# Designing a minibinder against a DUF2218 domain protein

The target was a DUF2218 domain-containing protein from Rhodobacterales, and the sequence used may represent a single domain of it. The binding site lay mainly on helices, with a neighboring loop and strand, and mixed aromatic with positively charged side chains.

Target sequence: MNVTTGKFATPNGSKFLQQLCKHFGHKREVSFTETEGTCAFDFGTAYMTADAEGLIVRFEYEDPALLERAHMVIDKHLARFAFREGFEAMHWDG

Starting minibinder, 68 residues: EFDEEFAYGYYLILVEEKENPEFFIGDDELSENEKEFLRLMKDYLKADRGSRRRLRRRLRRVLRRIFQ

Structure prediction before any mutation:
Amino acid sequence: MNVTTGKFATPNGSKFLQQLCKHFGHKREVSFTETEGTCAFDFGTAYMTADAEGLIVRFEYEDPALLERAHMVIDKHLARFAFREGFEAMHWDG
Amino acid sequence: EFDEEFAYGYYLILVEEKENPEFFIGDDELSENEKEFLRLMKDYLKADRGSRRRLRRRLRRVLRRIFQ
Repeated sequence: MNVTTGKFATPNGSKFLQQLCKHFGHKREVSFTETEGTCAFDFGTAYMTADAEGLIVRFEYEDPALLERAHMVIDKHLARFAFREGFEAMHWDG
Repeated sequence: EFDEEFAYGYYLILVEEKENPEFFIGDDELSENEKEFLRLMKDYLKADRGSRRRLRRRLRRVLRRIFQ
């Protein structure tokens, strides 16, 4: 099991968590609150948390070749909801 | 009420997903509701104030069908 963790510093972490989870939920199995979310993809699972400091995404995936896809799925969708903040990518470790 | 920020973000995702499907989770083919959303959103972004009122009602309905 591989893990990568992304962080995005923003006062709007809960809003973005909910927008992401709402969007993913029409195509995937998702559950979420204002501060926590889980999104199940075919290639892994994203676990999200939000607080006043921002949004944290912990992505678990089995195939190490899919690291870049895990980052891109989160970053590309988040960029469309966080466009007013000029977002391009989370700060990823892992 | 009509969530314009969500609608615009979703619109951008659909436009870009057609060109880069491996980066997004959607299917390559748009549903009939998604096609209707794209048409309405395109009109909404160009519309004057009177047309926007009618388009907001239609956009809310189609988004409800998509996101339920």

Every structure and outcome described here came from a model's prediction, not from an experiment. Each candidate was made from, and compared with, the best design so far, called the reference. All substitutions were in the binder.

## Y8H

Tyr8, in the binder's first helix, lay against target Phe83. The Y8H variant's predicted affinity for the target decreased, and the starting design remained the reference. His8 held no steady contact, and binder Glu5 took over packing on Phe83. The smaller, more polar ring was probably a poorer partner for that phenylalanine.

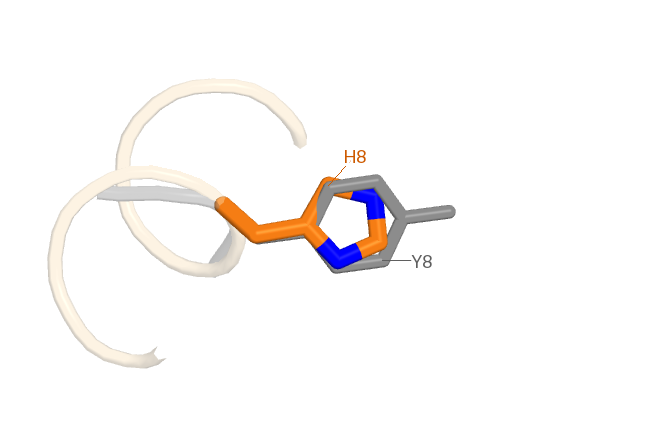
Y8H is shown with the old side chain in gray and the new in orange; target residues, blue in the close-ups, are too distant to be drawn here. Only one of the repeated predictions is pictured each time, with dashes for its possible hydrogen bonds; the text follows the consensus of the predictions, so the two can differ.

## E5Y

Glu5, in the same helix, formed salt bridges with target Lys15 and Arg84. Computationally, the binder carrying E5Y bound very unfavorably compared with the reference, and it was discarded. The model could not place it with confidence. A neutral tyrosine cannot form salt bridges, so the lost charge pairing or the added bulk may have been responsible.

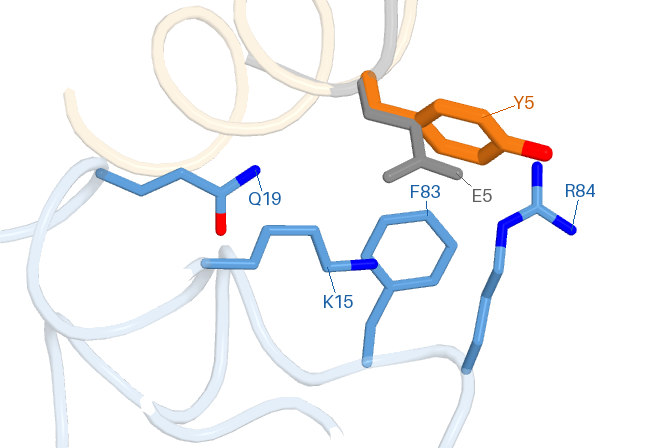
E5Y is overlaid on the reference pose near target Lys15, Gln19, Phe83 and Arg84.

## F24Y

Binder Phe24, in the loop after the first helix, rested on target Lys76 and His77. In our computational screen, F24Y was predicted to weaken binding, so it was dropped. Tyr24 gave up that packing and made a backbone hydrogen bond to target Arg69, while binder Phe23 lost target Met72. The added hydroxyl probably fitted poorly where the plain ring had sat.

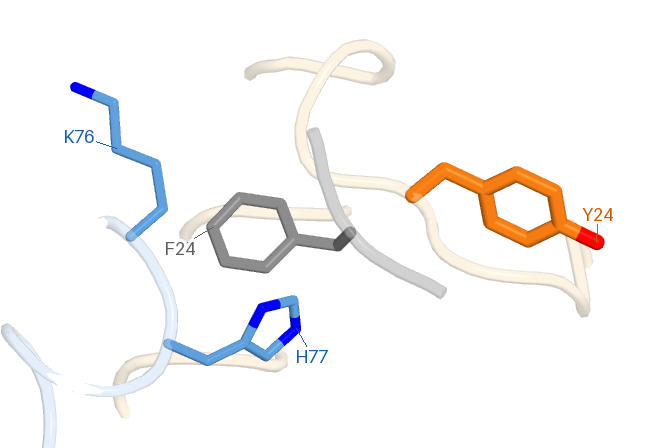
F24Y is shown beside target Lys76 and His77.

## F24A, I25A, D27S and N33D

Binder Phe24 lay on target Lys76 and His77, and binder Ile25 on target Phe24, Lys27, Arg28 and Phe41. Binder Asp27 grazed target Lys27, while Asn33 had no steady partner. In this variant, predicted recognition of the target was much poorer, and the reference stood. Both alanines lost the packing, although Ala25 kept a backbone hydrogen bond to target Arg28. Removing so much hydrophobic surface was the likeliest cause, though no substitution was isolated.

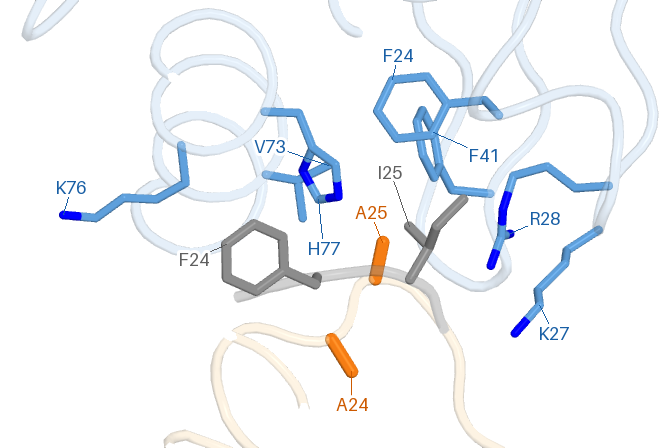
F24A and I25A are shown with target Phe24, Lys27, Arg28, Phe41, Val73, Lys76 and His77.

## L30P

Leu30, further along the binder's loop, made no lasting contact with the target. According to the prediction, the L30P variant bound better than the reference, and it became the new one. Pro30 also lacked a target partner, but binder Ile25 gained packing on target His77. Proline restricts the backbone, so it may have helped indirectly by shaping the loop.

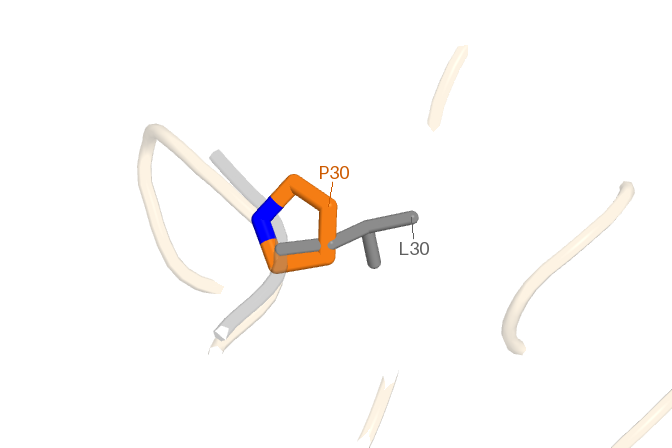
L30P is shown with no target residue near enough to draw.

## G9L, E22D, I66N and F67Y

Binder Gly9 brushed target Arg80 and Phe81, and Glu22 brushed target Arg69. In the binder's third helix, Ile66 lay on target His26, and Phe67 on target Lys22, His23 and His26. The variant's predicted affinity decreased sharply, and it was set aside.

The pose shifted. Leu9 packed on target Arg80 and Phe83, and Tyr67 hydrogen-bonded to both histidines, but Asn66 barely reached the target and binder Phe6 lost target Gln19 and Lys22. These contacts did not single out a cause.

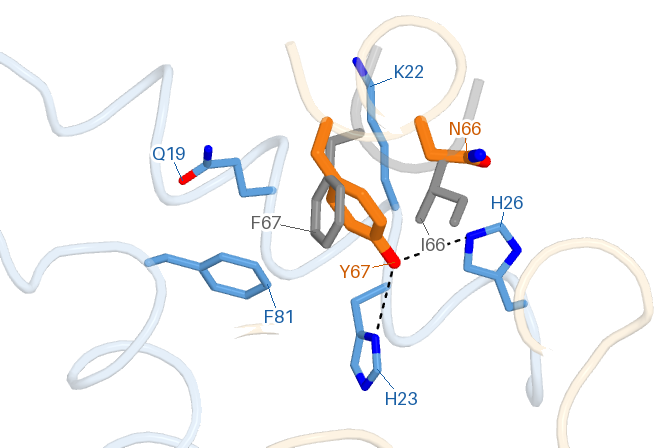
F67Y and I66N are shown with target Gln19, Lys22, His23, His26 and Phe81.

## Y10F

Tyr10, in the binder's first helix, packed against target His23. Computationally, the binder carrying Y10F bound comparably to the reference, which was retained. Phe10 kept the same packing, suggesting that the ring sufficed without its hydroxyl in this design. Elsewhere, salt bridges formed with target Lys76 and Lys27, while the binder's loop lost some packing.

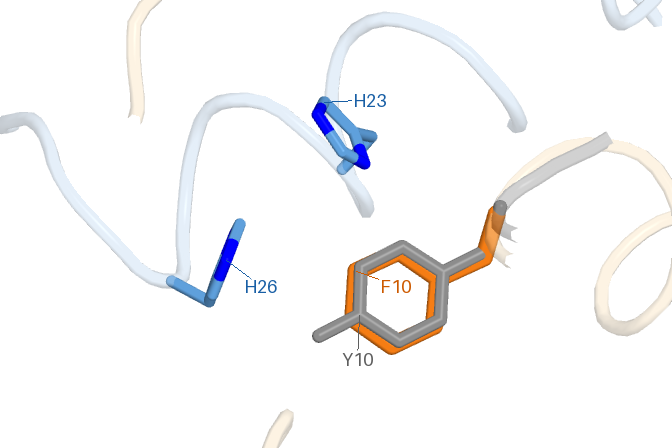
Y10F is shown beside target His23 and His26.

## G9N, G26P and F37V

Binder Gly9 only skimmed target Arg80 and Phe81. Gly26 in the loop and Phe37 in the second helix had no steady target contacts. In our computational screen, this combination was predicted to strengthen binding, and all three substitutions entered the reference.

Asn9 packed on target Arg80 and Phe83, Pro26 lightly touched target Arg28 and Asp42, and Val37 stayed off the interface. The pose shifted: binder Asp3 paired with target Arg84, and binder Glu5 and Phe6 settled on Phe83. Replacing two flexible glycines may have steadied the binder. The packing at position 9 could not take the credit alone, since Leu9 had made the same contacts in a poorer candidate.

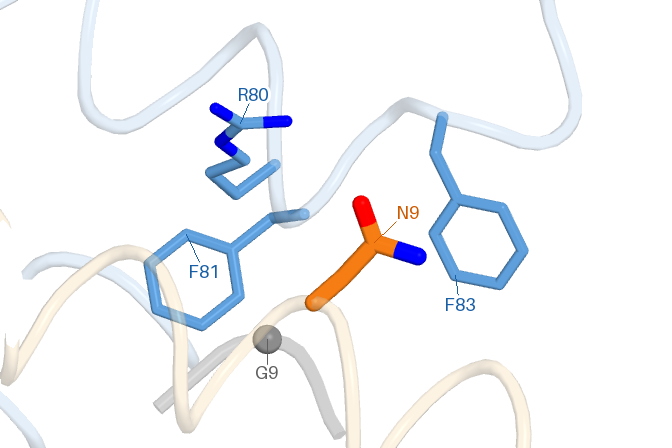
G9N is shown with target Arg80, Phe81 and Phe83.

## N9D, E16D and F67Y

Binder Asn9 sat on target Arg80 and Phe83, and Glu16 just reached Arg80. Binder Phe67 now lay on target Gln19 and Phe81, with a backbone hydrogen bond to target Lys22. In this variant, predicted recognition was far poorer, and the reference was unchanged. No reliable pose emerged. Placing a charge against Phe83 may have been costly, but the other substitutions could also have contributed.

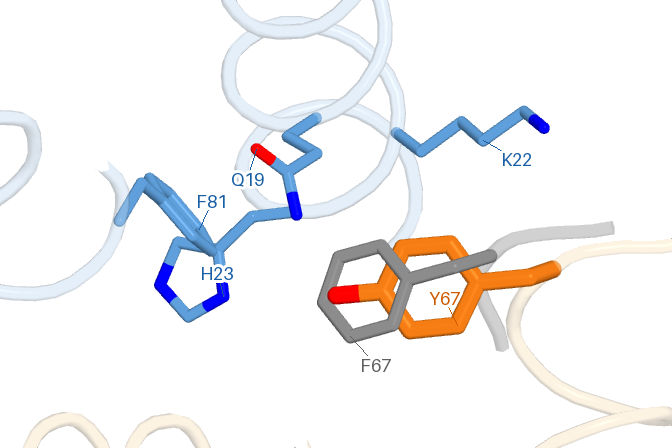
F67Y is shown with target Gln19, Lys22, His23 and Phe81.

## I13H, E22D and P26H

Binder Ile13 nestled against target His77, Arg80 and Phe81. Binder Glu22 made a backbone hydrogen bond to target Arg69, and Pro26 grazed target Arg28 and Asp42. According to the prediction, this variant bound much worse than the reference, and it was not kept. Asp22 preserved the hydrogen bond, but His13 lost Phe81, and binder Asn9 and Leu12 came away from Arg80. A polar ring probably suited this patch less than isoleucine, though losing the proline may also have mattered.

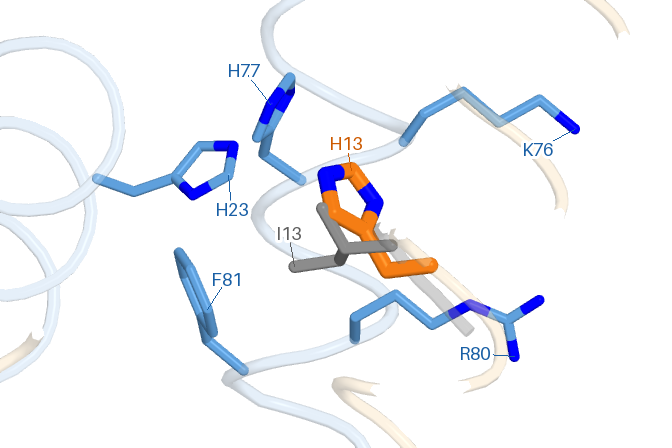
I13H is shown with target His23, Lys76, His77, Arg80 and Phe81.

## E1Q, I13E and D28E

Binder Glu1 barely met target Arg84, and Ile13 covered target His77, Arg80 and Phe81. Binder Asp28 lay against target Lys27 and formed a salt bridge with target Arg28. The variant's predicted affinity decreased steeply, leaving the reference in place. Its pose was uncertain. Burying a carboxylate at position 13 was a plausible cause, consistent with the His13 candidate, but it was not tested alone.

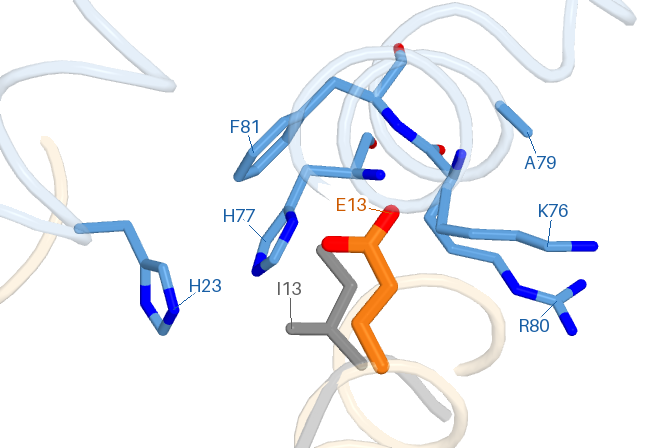
I13E is overlaid on the reference pose near target His23, Lys76, His77, Ala79, Arg80 and Phe81.

## E16Y, E22D, I25M and F67Y

Binder Glu16 skimmed target Arg80, and Glu22 bonded to target Arg69. Binder Ile25 packed on target Phe24, Arg28 and Phe41, and Phe67 contacted target Gln19, Lys22 and Phe81. Computationally, this binder bound far less favorably than the reference, and it was dropped. Tyr16 reached target Lys76 and Asp22 kept its bond, but Met25 retained only Arg28, and Tyr67 only Phe81. The thinner packing at these two positions may have outweighed the gains.

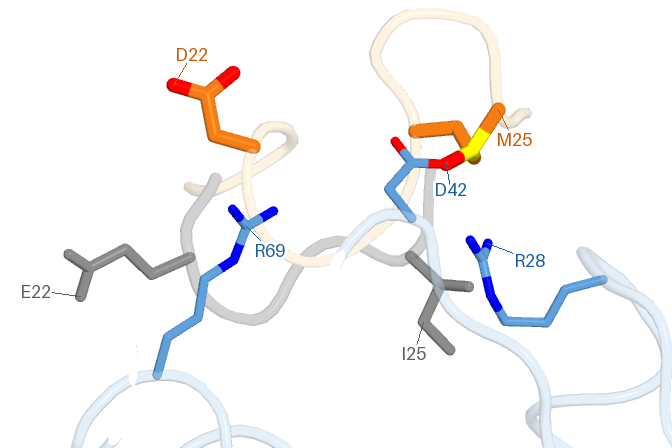
I25M and E22D are shown with target Arg28, Asp42 and Arg69.

## N9E, E22W, P26K and E29D

Binder Asn9 rested on target Arg80 and Phe83, and Glu22 bonded to target Arg69. Binder Pro26 lightly touched target Arg28 and Asp42, as Glu29 did target Lys27. In our computational screen, the set was predicted to weaken binding greatly, and it went no further. The model settled on no trustworthy pose. Possible causes included another acid beside Phe83 and a lysine near the positively charged Arg28.

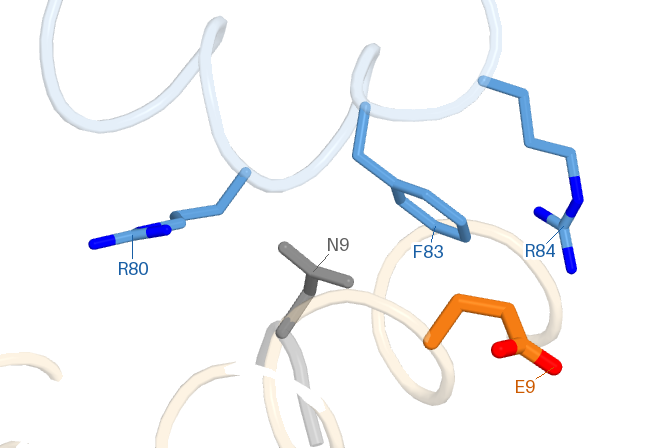
N9E is overlaid on the reference pose near target Arg80, Phe83 and Arg84.

## I25P, E34Q, K35R and K42R

Binder Ile25 lay on target Phe24, Arg28 and Phe41. In the binder's second helix, Glu34 hydrogen-bonded to target His23 and paired with target Lys27, while Lys35 and Lys42 had no steady target partners. In this variant, predicted recognition was better, and it became the reference.

Pro25 occupied a different patch, formed by target Phe43, Arg69, Met72 and Val73, and binder Pro26 covered the one Ile25 had left. Gln34 lost the salt bridge but kept the hydrogen bond and packed on target His26. Neither new arginine engaged the target. The adjacent prolines probably presented a rigid surface to both patches, although the credit belonged to the set.

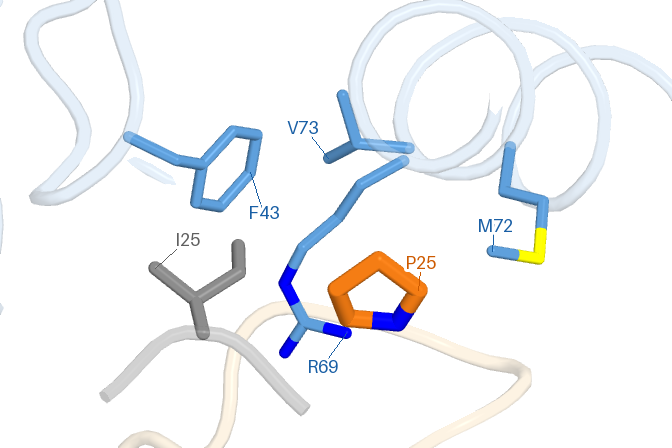
I25P is shown with target Phe43, Arg69, Met72 and Val73.

## Y10Q, L12Y, L14K and E22R

Binder Tyr10 hydrogen-bonded to target His23 and packed on it and on target Phe81. Binder Leu12 lay on target Arg80, Leu14 brushed His23, and Glu22 bonded to target Arg69. According to the prediction, this variant bound far worse than the reference, and it was discarded. It could not be positioned confidently. Losing the ring at position 10, or adding positive charge near a basic surface, may have contributed.

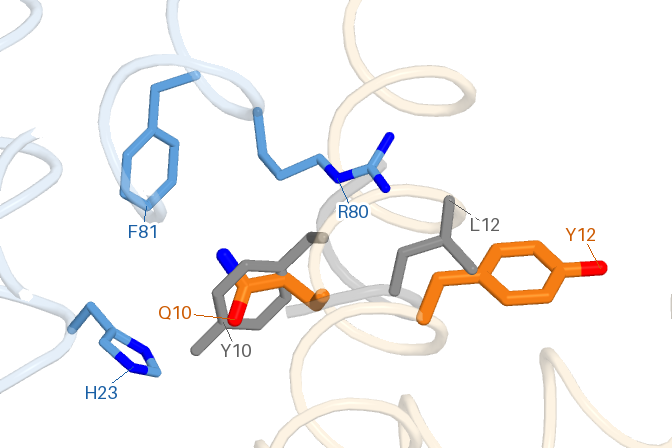
Y10Q and L12Y are overlaid on the reference pose near target His23, Arg80 and Phe81.

## E17D, F24Y and I66T

Binder Glu17 hydrogen-bonded to target His23 and His77, binder Phe24 packed on target Lys76 and His77, and Ile66 grazed target Lys22. The variant's predicted affinity decreased markedly, and the reference held. Asp17 kept both hydrogen bonds and Thr66 remained peripheral, but Tyr24 made only glancing contacts. Since F24Y alone had also lost this packing, it was the leading suspect.

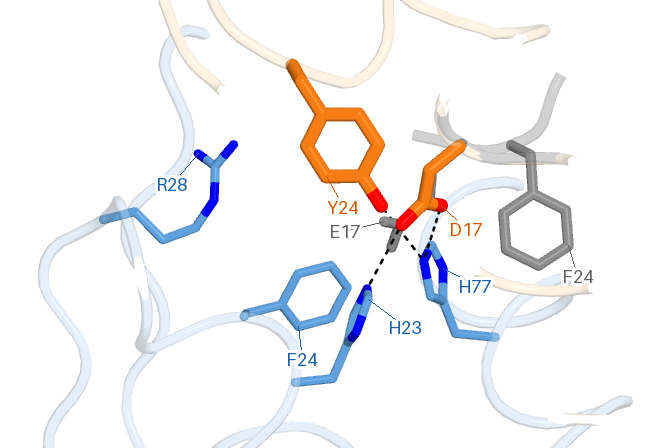
F24Y and E17D are shown with target His23, Phe24, Arg28 and His77.

## The best design

The best design carried G9N, I25P, G26P, L30P, E34Q, K35R, F37V and K42R. It was predicted to bind far better than the starting design, and its interface was modelled with confidence.

Final sequence: EFDEEFAYNYYLILVEEKENPEFFPPDDEPSENQREVLRLMRDYLKADRGSRRRLRRRLRRVLRRIFQ

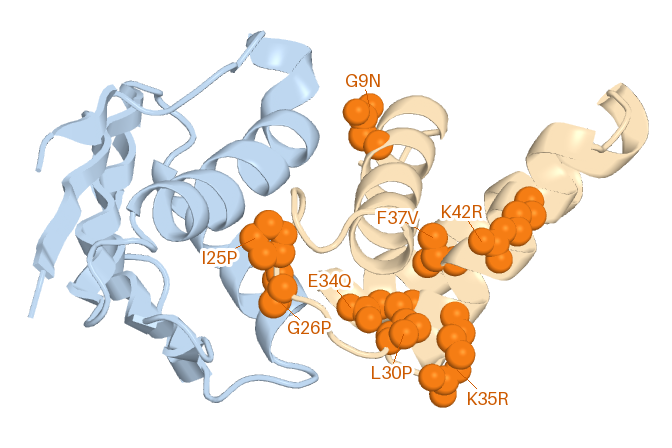
The final complex is shown with the target in pale blue, the binder in pale orange and the substituted side chains as orange spheres.

## What the predictions favored for this target

The binder's first helix covered target Arg80, Phe81 and Phe83. The favored design placed aromatic rings at binder positions 6 and 10, a neutral asparagine at 9, and aliphatic side chains at 12 and 13, with binder Phe67 also reaching Phe81. Binder Tyr10, Glu17 and Gln34 hydrogen-bonded to target His23, while binder Asp3 and Asp28 paired with target Arg84 and Arg28.

In the loop, the predictions favored binder Phe24 against target Lys76 and His77, followed by prolines at 25 and 26 on the largely hydrophobic patches around target Phe43 and Phe41. Proline at 30 was favored even without a target contact.

The clearest substitutions to avoid were E5Y, Y8H and F24Y, each predicted to weaken binding on its own. Acids at 9, polar residues at 13, replacements of Glu22 and tyrosine at 67 appeared only in much poorer candidates, but always alongside other changes, so the case against them was less certain.